# Reshaping a minibinder for LuxR, one side chain at a time

Our target was LuxR, a transcriptional activator protein from Hyphomicrobiales. The site was largely helical, with a short stretch of strand and some loops, and it mixed aromatic side chains with charged ones.

Here is the target: MISNIWKTIVYAWTDAVPPSLIEKLPEGISSNSAWTASAQFFESFGFDKLIYIDRTMAGLSMFTTFPESWTSHYRAAAYERIDPFFAYCCTSTTPMGTGIDYLSDYPYLCNAQRQLIQEAGETGMRAGMSCIVRQASPGGAGGWNLGSSLPRHEIEKIFSEHADLLRLTAFFAHQRLQAALENEHRDIALSPREKECLLWVAQGLRSKQIADKLGLRPVTVELHLKNARTKLRAATREQAIAIALLNGLISP

And here is the starting minibinder, 91 residues long: SGEMPVDFDQVEAALESPNPVTSMLLLMQRILDQGVAEGYTPDEGAEALARILDYVKGVDLSSTKKLTIKALVLELLKSYVKRVERKEAAQ

Modelled complex:
């Protein structure tokens, strides 16, 4: 039986969440379907230039409606290191205006930062609002840039009229995305050799040392580590180790 | 373990902030994160957030904001229960 406390909480939840939001973002939804439904929801309010970011000990999750030509350029230029709107989306509890229409509000931005924002404007990103979902800490940070091709005054009107719904949806989508990603990582089947190699890397051993311990060639160890990173969708060895530990796929 | 602590000065500050829904979301996340780290149970986490909801009933906020805070509590607690169970299984 559910305790009185849990019953009180369940009843409060069922009164507050719009049924259409529950239907579009059901429990057990895949990460790709959750992203698609979230993007369609925000687009229905005029927010068609979306970025969702969540950084945890496991690494960076990123979803966006921006084209791959832009995101490839962004990565090649290391723009995440200077992007002021990355910071606003992850640290500010007050919604901050984003995009080229807001440049005049931030006279302290350097030329490189202004160039980044102008380049994003060439994709059609004019104006947006930050919406934090995880406060910055050593353990992580996360948020949305609810961006648009609409001018500043229109997105400000839309956001002022729908602020609570947009914030609820941003958080709900974040929870569904993270639950889906966690489930997808849990289903990963690492081989025994992949687990062994990850554990030794976690202890600070290099591939040659691991090869000696396991009776393998160093190139074979590198292949196991590459295969493990691919299965975990990890960009680095450190990220792969973190994902595997947090999901119980390896144990020290 | 005992009653999970809640600093109601922080709750009041979050509710009086310019963006009370967002501030409350982030505060409740921090409380539950600490609950996992310090080994509190699912019922102790639910009790902590229920005390916060009871406090919110008496606060001067719109009914829409109060309903939104209520909606967030269940989603946070679903995540918390999974995290507590995972931590216990890893011991």
């Amino acid at each position: 039986m559910i305790s009185n406390i849990w019953k009180t909480i369940v009843y409060a939840w069922t009164d507050a969440v719009p049924p259409s939001l529950i239907e579009k973002l059901p429990e057990g939804i895949s990460s790709n379907s959750a992203w698609t439904a979230s993007a369609q929801f925000f687009e229905s309010f005029g927010f068609d230039k979306l970025i969702y970011i969540d950084r945890t000990m496991a690494g960076l999750s990123m979803f966006t409606t921006f084209p791959e030509s832009w995101t490839s350029h962004y990565r090649a230029a290391a723009y995440e290191r200077i992007d002021p709107f990355f910071a606003y989306c992850c640290t500010s509890t007050t919604p901050m205006g984003t995009g080229i229409d807001y440049l005049s509000d931030y006279p302290y931005l350097c030329n490189a930062q202004r160039q980044l924002i102008q380049e994003a404007g060439e994709t059609g990103m004019r104006a947006g609002m930050s919406c934090i979902v995880r406060q910055a800490s050593p353990g992580g940070a996360g948020g949305w840039n609810l961006g648009s091709s609409l001018p500043r005054h229109e997105i400000e009107k839309i956001f002022s009229e729908h602020a609570d719904l947009l914030r609820l949806t941003a958080f709900f989508a974040h929870q569904r995305l993270q639950a889906a990603l966690e489930n997808e990582h849990r289903d990963i089947a690492l081989s025994p050799r992949e687990k062994e190699c990850l554990l030794w890397v976690a202890q600070g051993l290099r591939s040659k040392q691991i090869a000696d311990k396991l009776g393998l060639r160093p190139v074979t160890v590198e292949l196991h580590l590459k295969n493990a990173r691919t299965k975990l969708r990890a960009a680095t060895r450190e990220q792969a180790i973190a994902i595997a530990l947090l999901n119980g796929l390896i144990s020290p | 373990s005992g009653e999970m602590p809640v600093d109601f000065d922080q709750v009041e500050a979050a509710l009086e902030s310019p963006n009370p829904v967002t501030s409350m979301l982030l505060l409740m996340q921090r409380i539950l994160d600490q609950g996992v780290a310090e080994g509190y149970t699912p019922d102790e986490g639910a009790e902590a957030l229920a005390r916060i909801l009871d406090y919110v009933k008496g606060v001067d906020l719109s009914s829409t904001k109060k309903l939104t805070i209520k909606a967030l509590v269940l989603e946070l607690l679903k995540s918390y229960v999974k995290r507590v169970e995972r931590k216990e299984a890893a011991q």

Nothing was measured at the bench: the structures and all effects on binding were a model's predictions. Each candidate carried one replacement in the binder and was compared with the reference, meaning the best design up to that point.

## L to F at position 76

We began in binder helix 4, where L to F at position 76 came out far behind in the prediction. Leucine had rested against target F171, whereas the candidate could not be placed reliably on the target. Pairing aromatic rings can sound attractive, but phenylalanine is bulkier and flatter than leucine, and it probably did not fit.

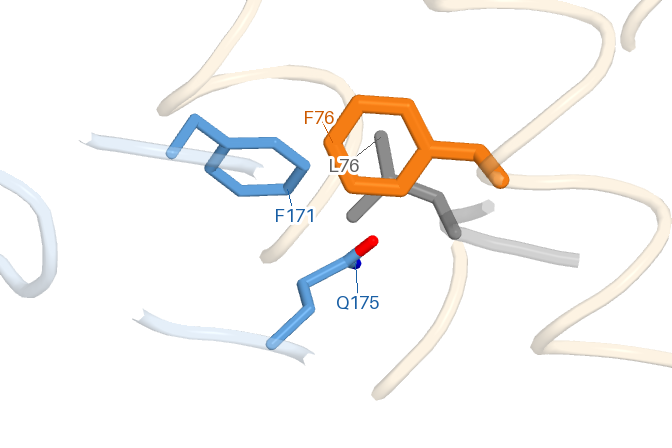
L to F at position 76 beside target F171 and Q175, with the old side chain gray, the new one orange and target residues blue. The close-ups each come from a single predicted structure, whose polar contacts are dashed; the discussion ignores those that don't recur across predictions.

## L to H at position 26

Predicted affinity decreased sharply with L to H at position 26. This leucine, in helix 2, had lain against I132, R134 and Q135 of the target's strand. With histidine, the model found no convincing arrangement, perhaps because a polar ring was a poor substitute for nonpolar packing.

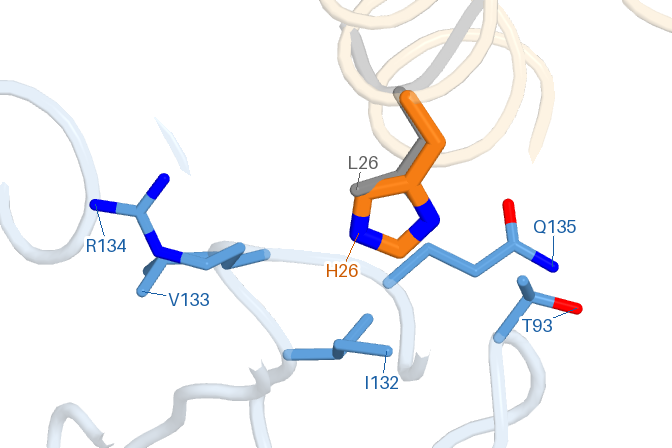
L to H at position 26, overlaid on the reference pose, with target T93 and I132 to Q135.

## E to S at position 75

E to S at position 75 also finished far behind in the prediction. Consider what this helix 4 glutamate had been doing on the target: it hydrogen-bonded to W13, leaned on F171 and F172, and formed a salt bridge with R176, though it sat near the like-charged E27. Serine has neither that reach nor that charge, which may explain why no dependable complex emerged.

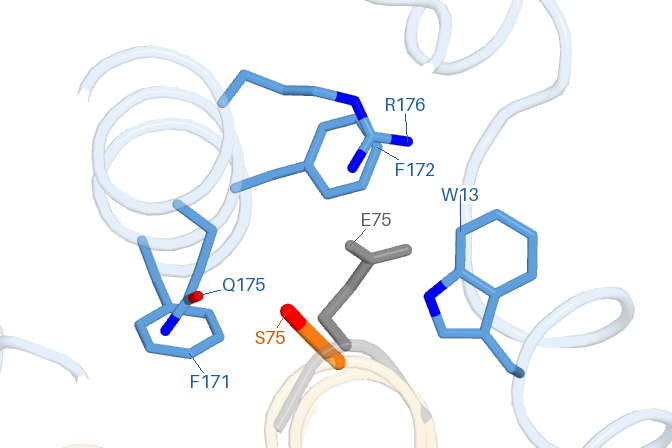
E to S at position 75 among target W13, F171, F172, Q175 and R176.

## L to M at position 72

With L to M at position 72, predicted affinity increased greatly, and this candidate became the reference. From helix 4, leucine had touched target L168 and F171. Methionine kept both and reached F172 as well, so its longer, flexible chain plausibly fitted this hydrophobic patch more closely.

Other contacts changed too. Binder N19 gained a hydrogen bond to the backbone of target T93, while binder R30 lost one to target Q135.

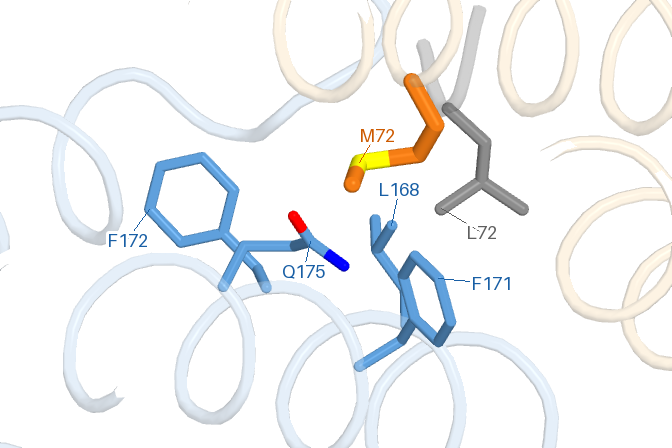
L to M at position 72 with target L168, F171, F172 and Q175.

## Q to F at position 29

The prediction put Q to F at position 29 far behind the new reference. This helix 2 glutamine had contacted target F171 and hydrogen-bonded to H174, Q175 and the backbone of V133. A phenylalanine side chain cannot supply those bonds, a likely reason the binder's placement became uncertain.

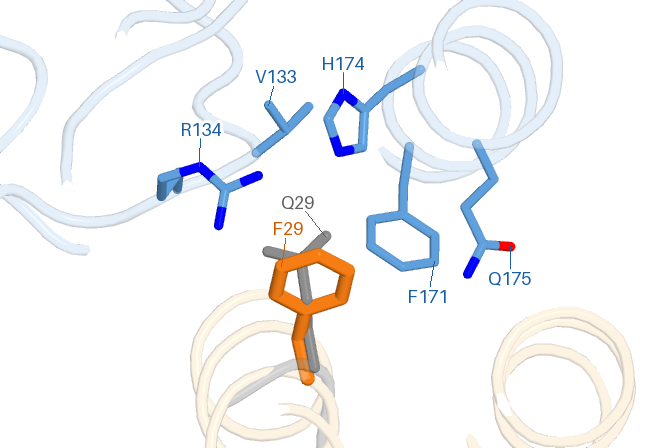
Q to F at position 29 near target V133, R134, F171, H174 and Q175.

## L to Q at position 26

L to Q at position 26 brought a large decrease in predicted affinity. Leucine had been covering target I132, V133 and R134, and glutamine yielded no trustworthy pose. Since the two are similar in size, polarity was the more likely problem.

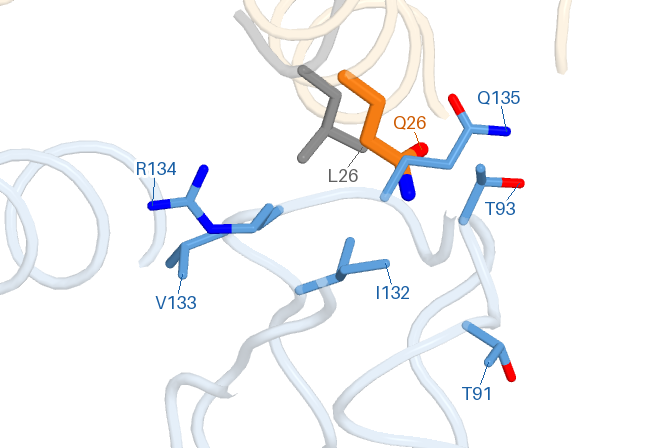
L to Q at position 26 with target T91, T93 and I132 to Q135.

## P to A at position 42

P to A at position 42 came out about level in the prediction and was not kept. The proline, in helix 3, had only grazed target W6, and alanine made no lasting contact. Apparently there was little to lose.

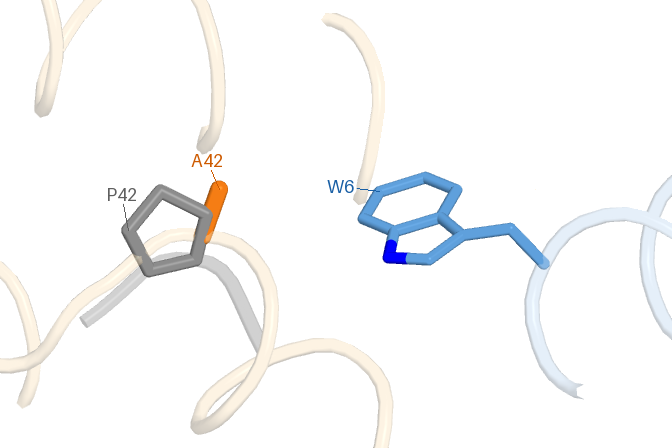
P to A at position 42 beside target W6.

## L to S at position 26

The candidate with L to S at position 26 fell far behind in the prediction. Leucine's packing on target I132, V133 and R134 gave way to an unresolved binding arrangement. Small, polar serine presumably could not cover that strand.

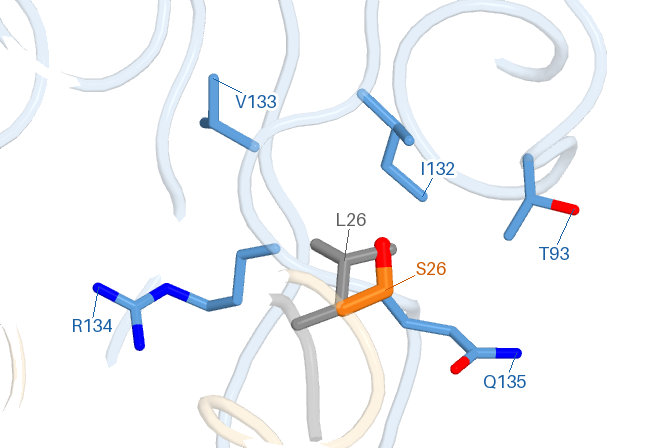
L to S at position 26 alongside target T93 and I132 to Q135.

## V to A at position 73

V to A at position 73 came out ahead in the prediction and joined M72 in the reference. Valine had just brushed target I9, whereas alanine sat against target W13. Alanine favors helices more than branched valine does, and its smaller size may have let helix 4 settle against the tryptophan. The gain came even though binder D43 lost its hydrogen bond to target W6.

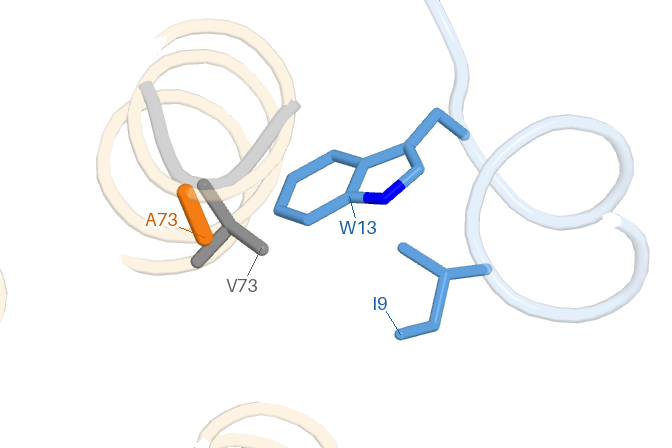
V to A at position 73 with target I9 and W13.

## L to P at position 77

Predicted affinity decreased steeply for L to P at position 77. Leucine had made only light contact with target W6 and I9, and proline held none. Yet the whole binder shifted, and its L53 and K70 left target W13. Proline lacks the backbone hydrogen that a helix relies on, so it probably distorted helix 4.

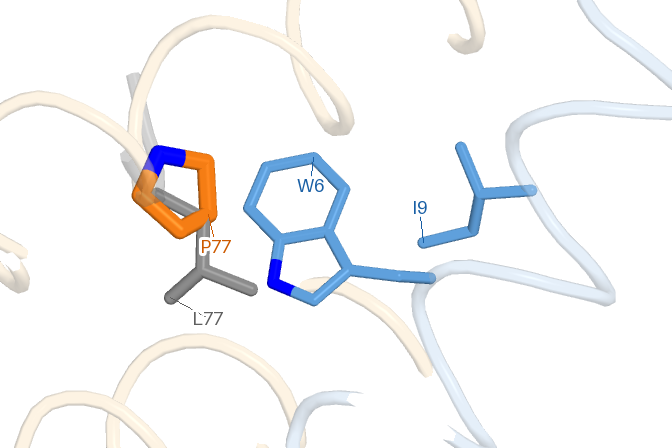
L to P at position 77 near target W6 and I9.

## D to P at position 43

D to P at position 43 left predicted affinity essentially unchanged, so the reference stood. Aspartate's hydrogen bond to target S3 was exchanged for a glancing touch on W6, and binder L53 and A73 lost contact with target W13. Why was proline tolerated here? Possibly because it lay near the start of helix 3, where proline is easier to accommodate.

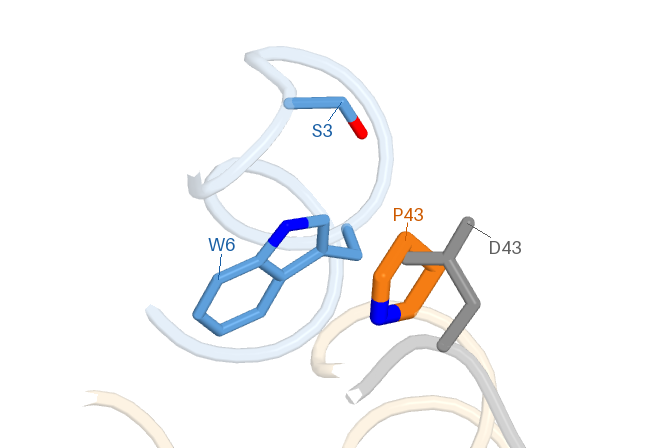
D to P at position 43 with target S3 and W6.

## N to E at position 19

N to E at position 19 increased predicted affinity and was carried forward with M72 and A73. In this binder loop, asparagine had hydrogen-bonded to target T94 and R167. Glutamate lay along target T93, T94 and P95 and formed a salt bridge with R167. The added length and the complementary charge may both have helped.

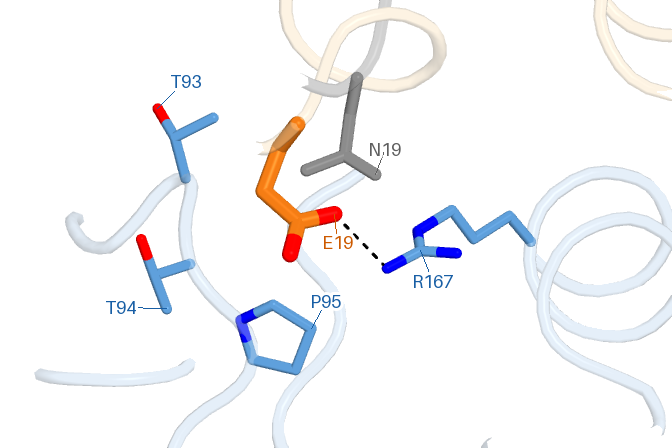
N to E at position 19 beside target T93, T94, P95 and R167.

## E to D at position 75

E to D at position 75 came out behind in the prediction. Aspartate kept the salt bridge to target R176 but gave up F171 and F172. In a shifted pose, it touched target W13, hydrogen-bonded to Q175 and sat near the negative E27. Taken with the serine candidate, this suggested that both charge and length mattered.

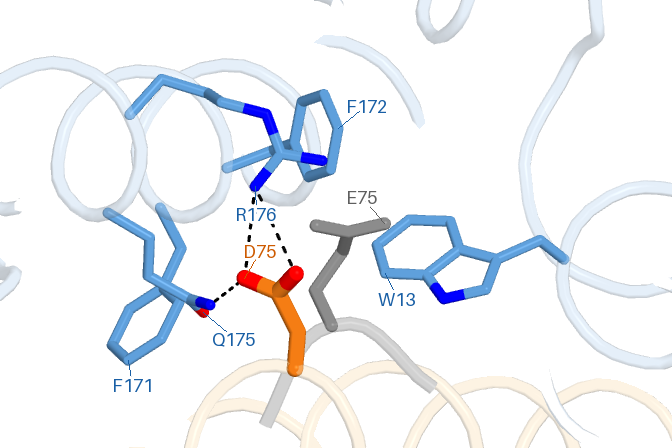
E to D at position 75 among target W13, F171, F172, Q175 and R176.

## K to N at position 65

The prediction was roughly a tie for K to N at position 65, and lysine stayed. Its salt bridge from helix 4 to target D164 disappeared, and asparagine found no regular partner. Either that bridge contributed little, or new contacts, such as binder D43 with target S3 and N4, made up for it.

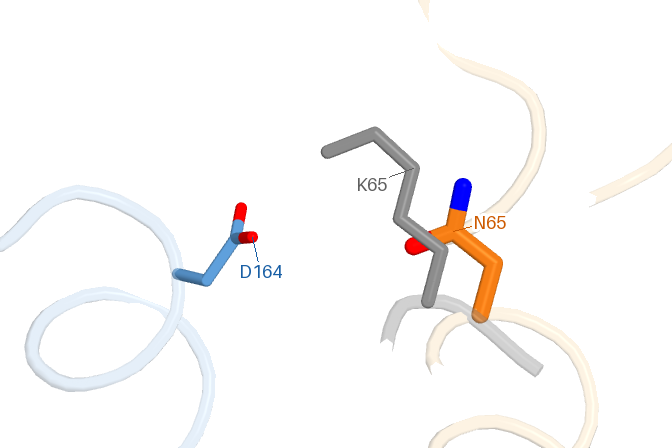
K to N at position 65 next to target D164.

## L to E at position 26

With L to E at position 26, predicted affinity decreased by a wide margin. Leucine had rested on target R134 and Q135, while glutamate hydrogen-bonded to target T93 and the binder moved. Binder E19 lost its salt bridge to target R167, and binder L25 left target F171. Once again, a polar side chain seemed unable to take leucine's place against the strand.

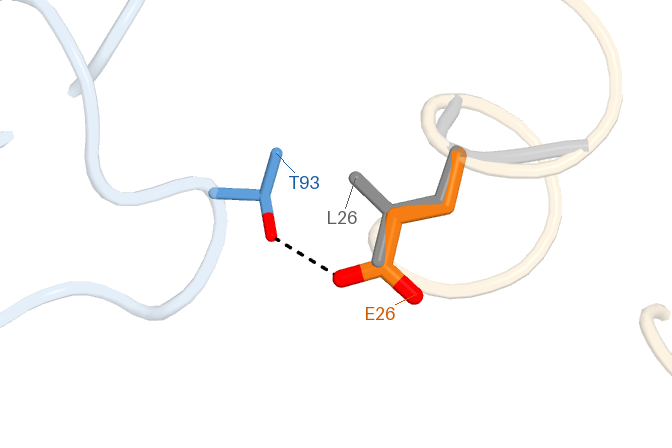
L to E at position 26 near target T93, with the reference binder overlaid on the candidate's pose.

## What the predictions favored

The best design combined L to M at position 72, V to A at position 73 and N to E at position 19. It came out far ahead of the start in the prediction, with a confidently modelled interface.

Its sequence was: SGEMPVDFDQVEAALESPEPVTSMLLLMQRILDQGVAEGYTPDEGAEALARILDYVKGVDLSSTKKLTIKAMALELLKSYVKRVERKEAAQ

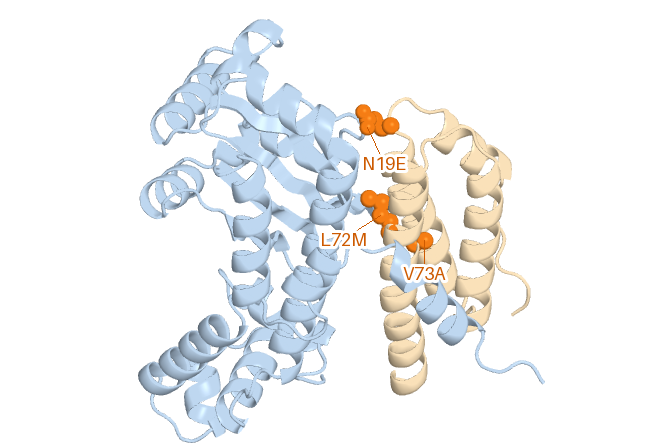
The whole final complex, with the target pale blue, the binder pale orange and side chains that differ from the start as orange spheres.

So what did this target want? The predictions favored well-fitted nonpolar side chains around target L168 and F171, namely flexible methionine at binder position 72 and leucine at 76, along with a small alanine at 73 against target W13. Along the target's strand, they favored leucine at binder position 26 and hydrogen-bonding glutamine at 29. Glutamates at binder positions 19 and 75 combined packing with salt bridges to target R167 and R176, respectively.

Binder positions 42, 43 and 65 tolerated the replacements tried. The things to avoid, by these predictions, were polar residues at 26, phenylalanine at 29 or 76, a shorter side chain at 75, and proline within the helix at 77.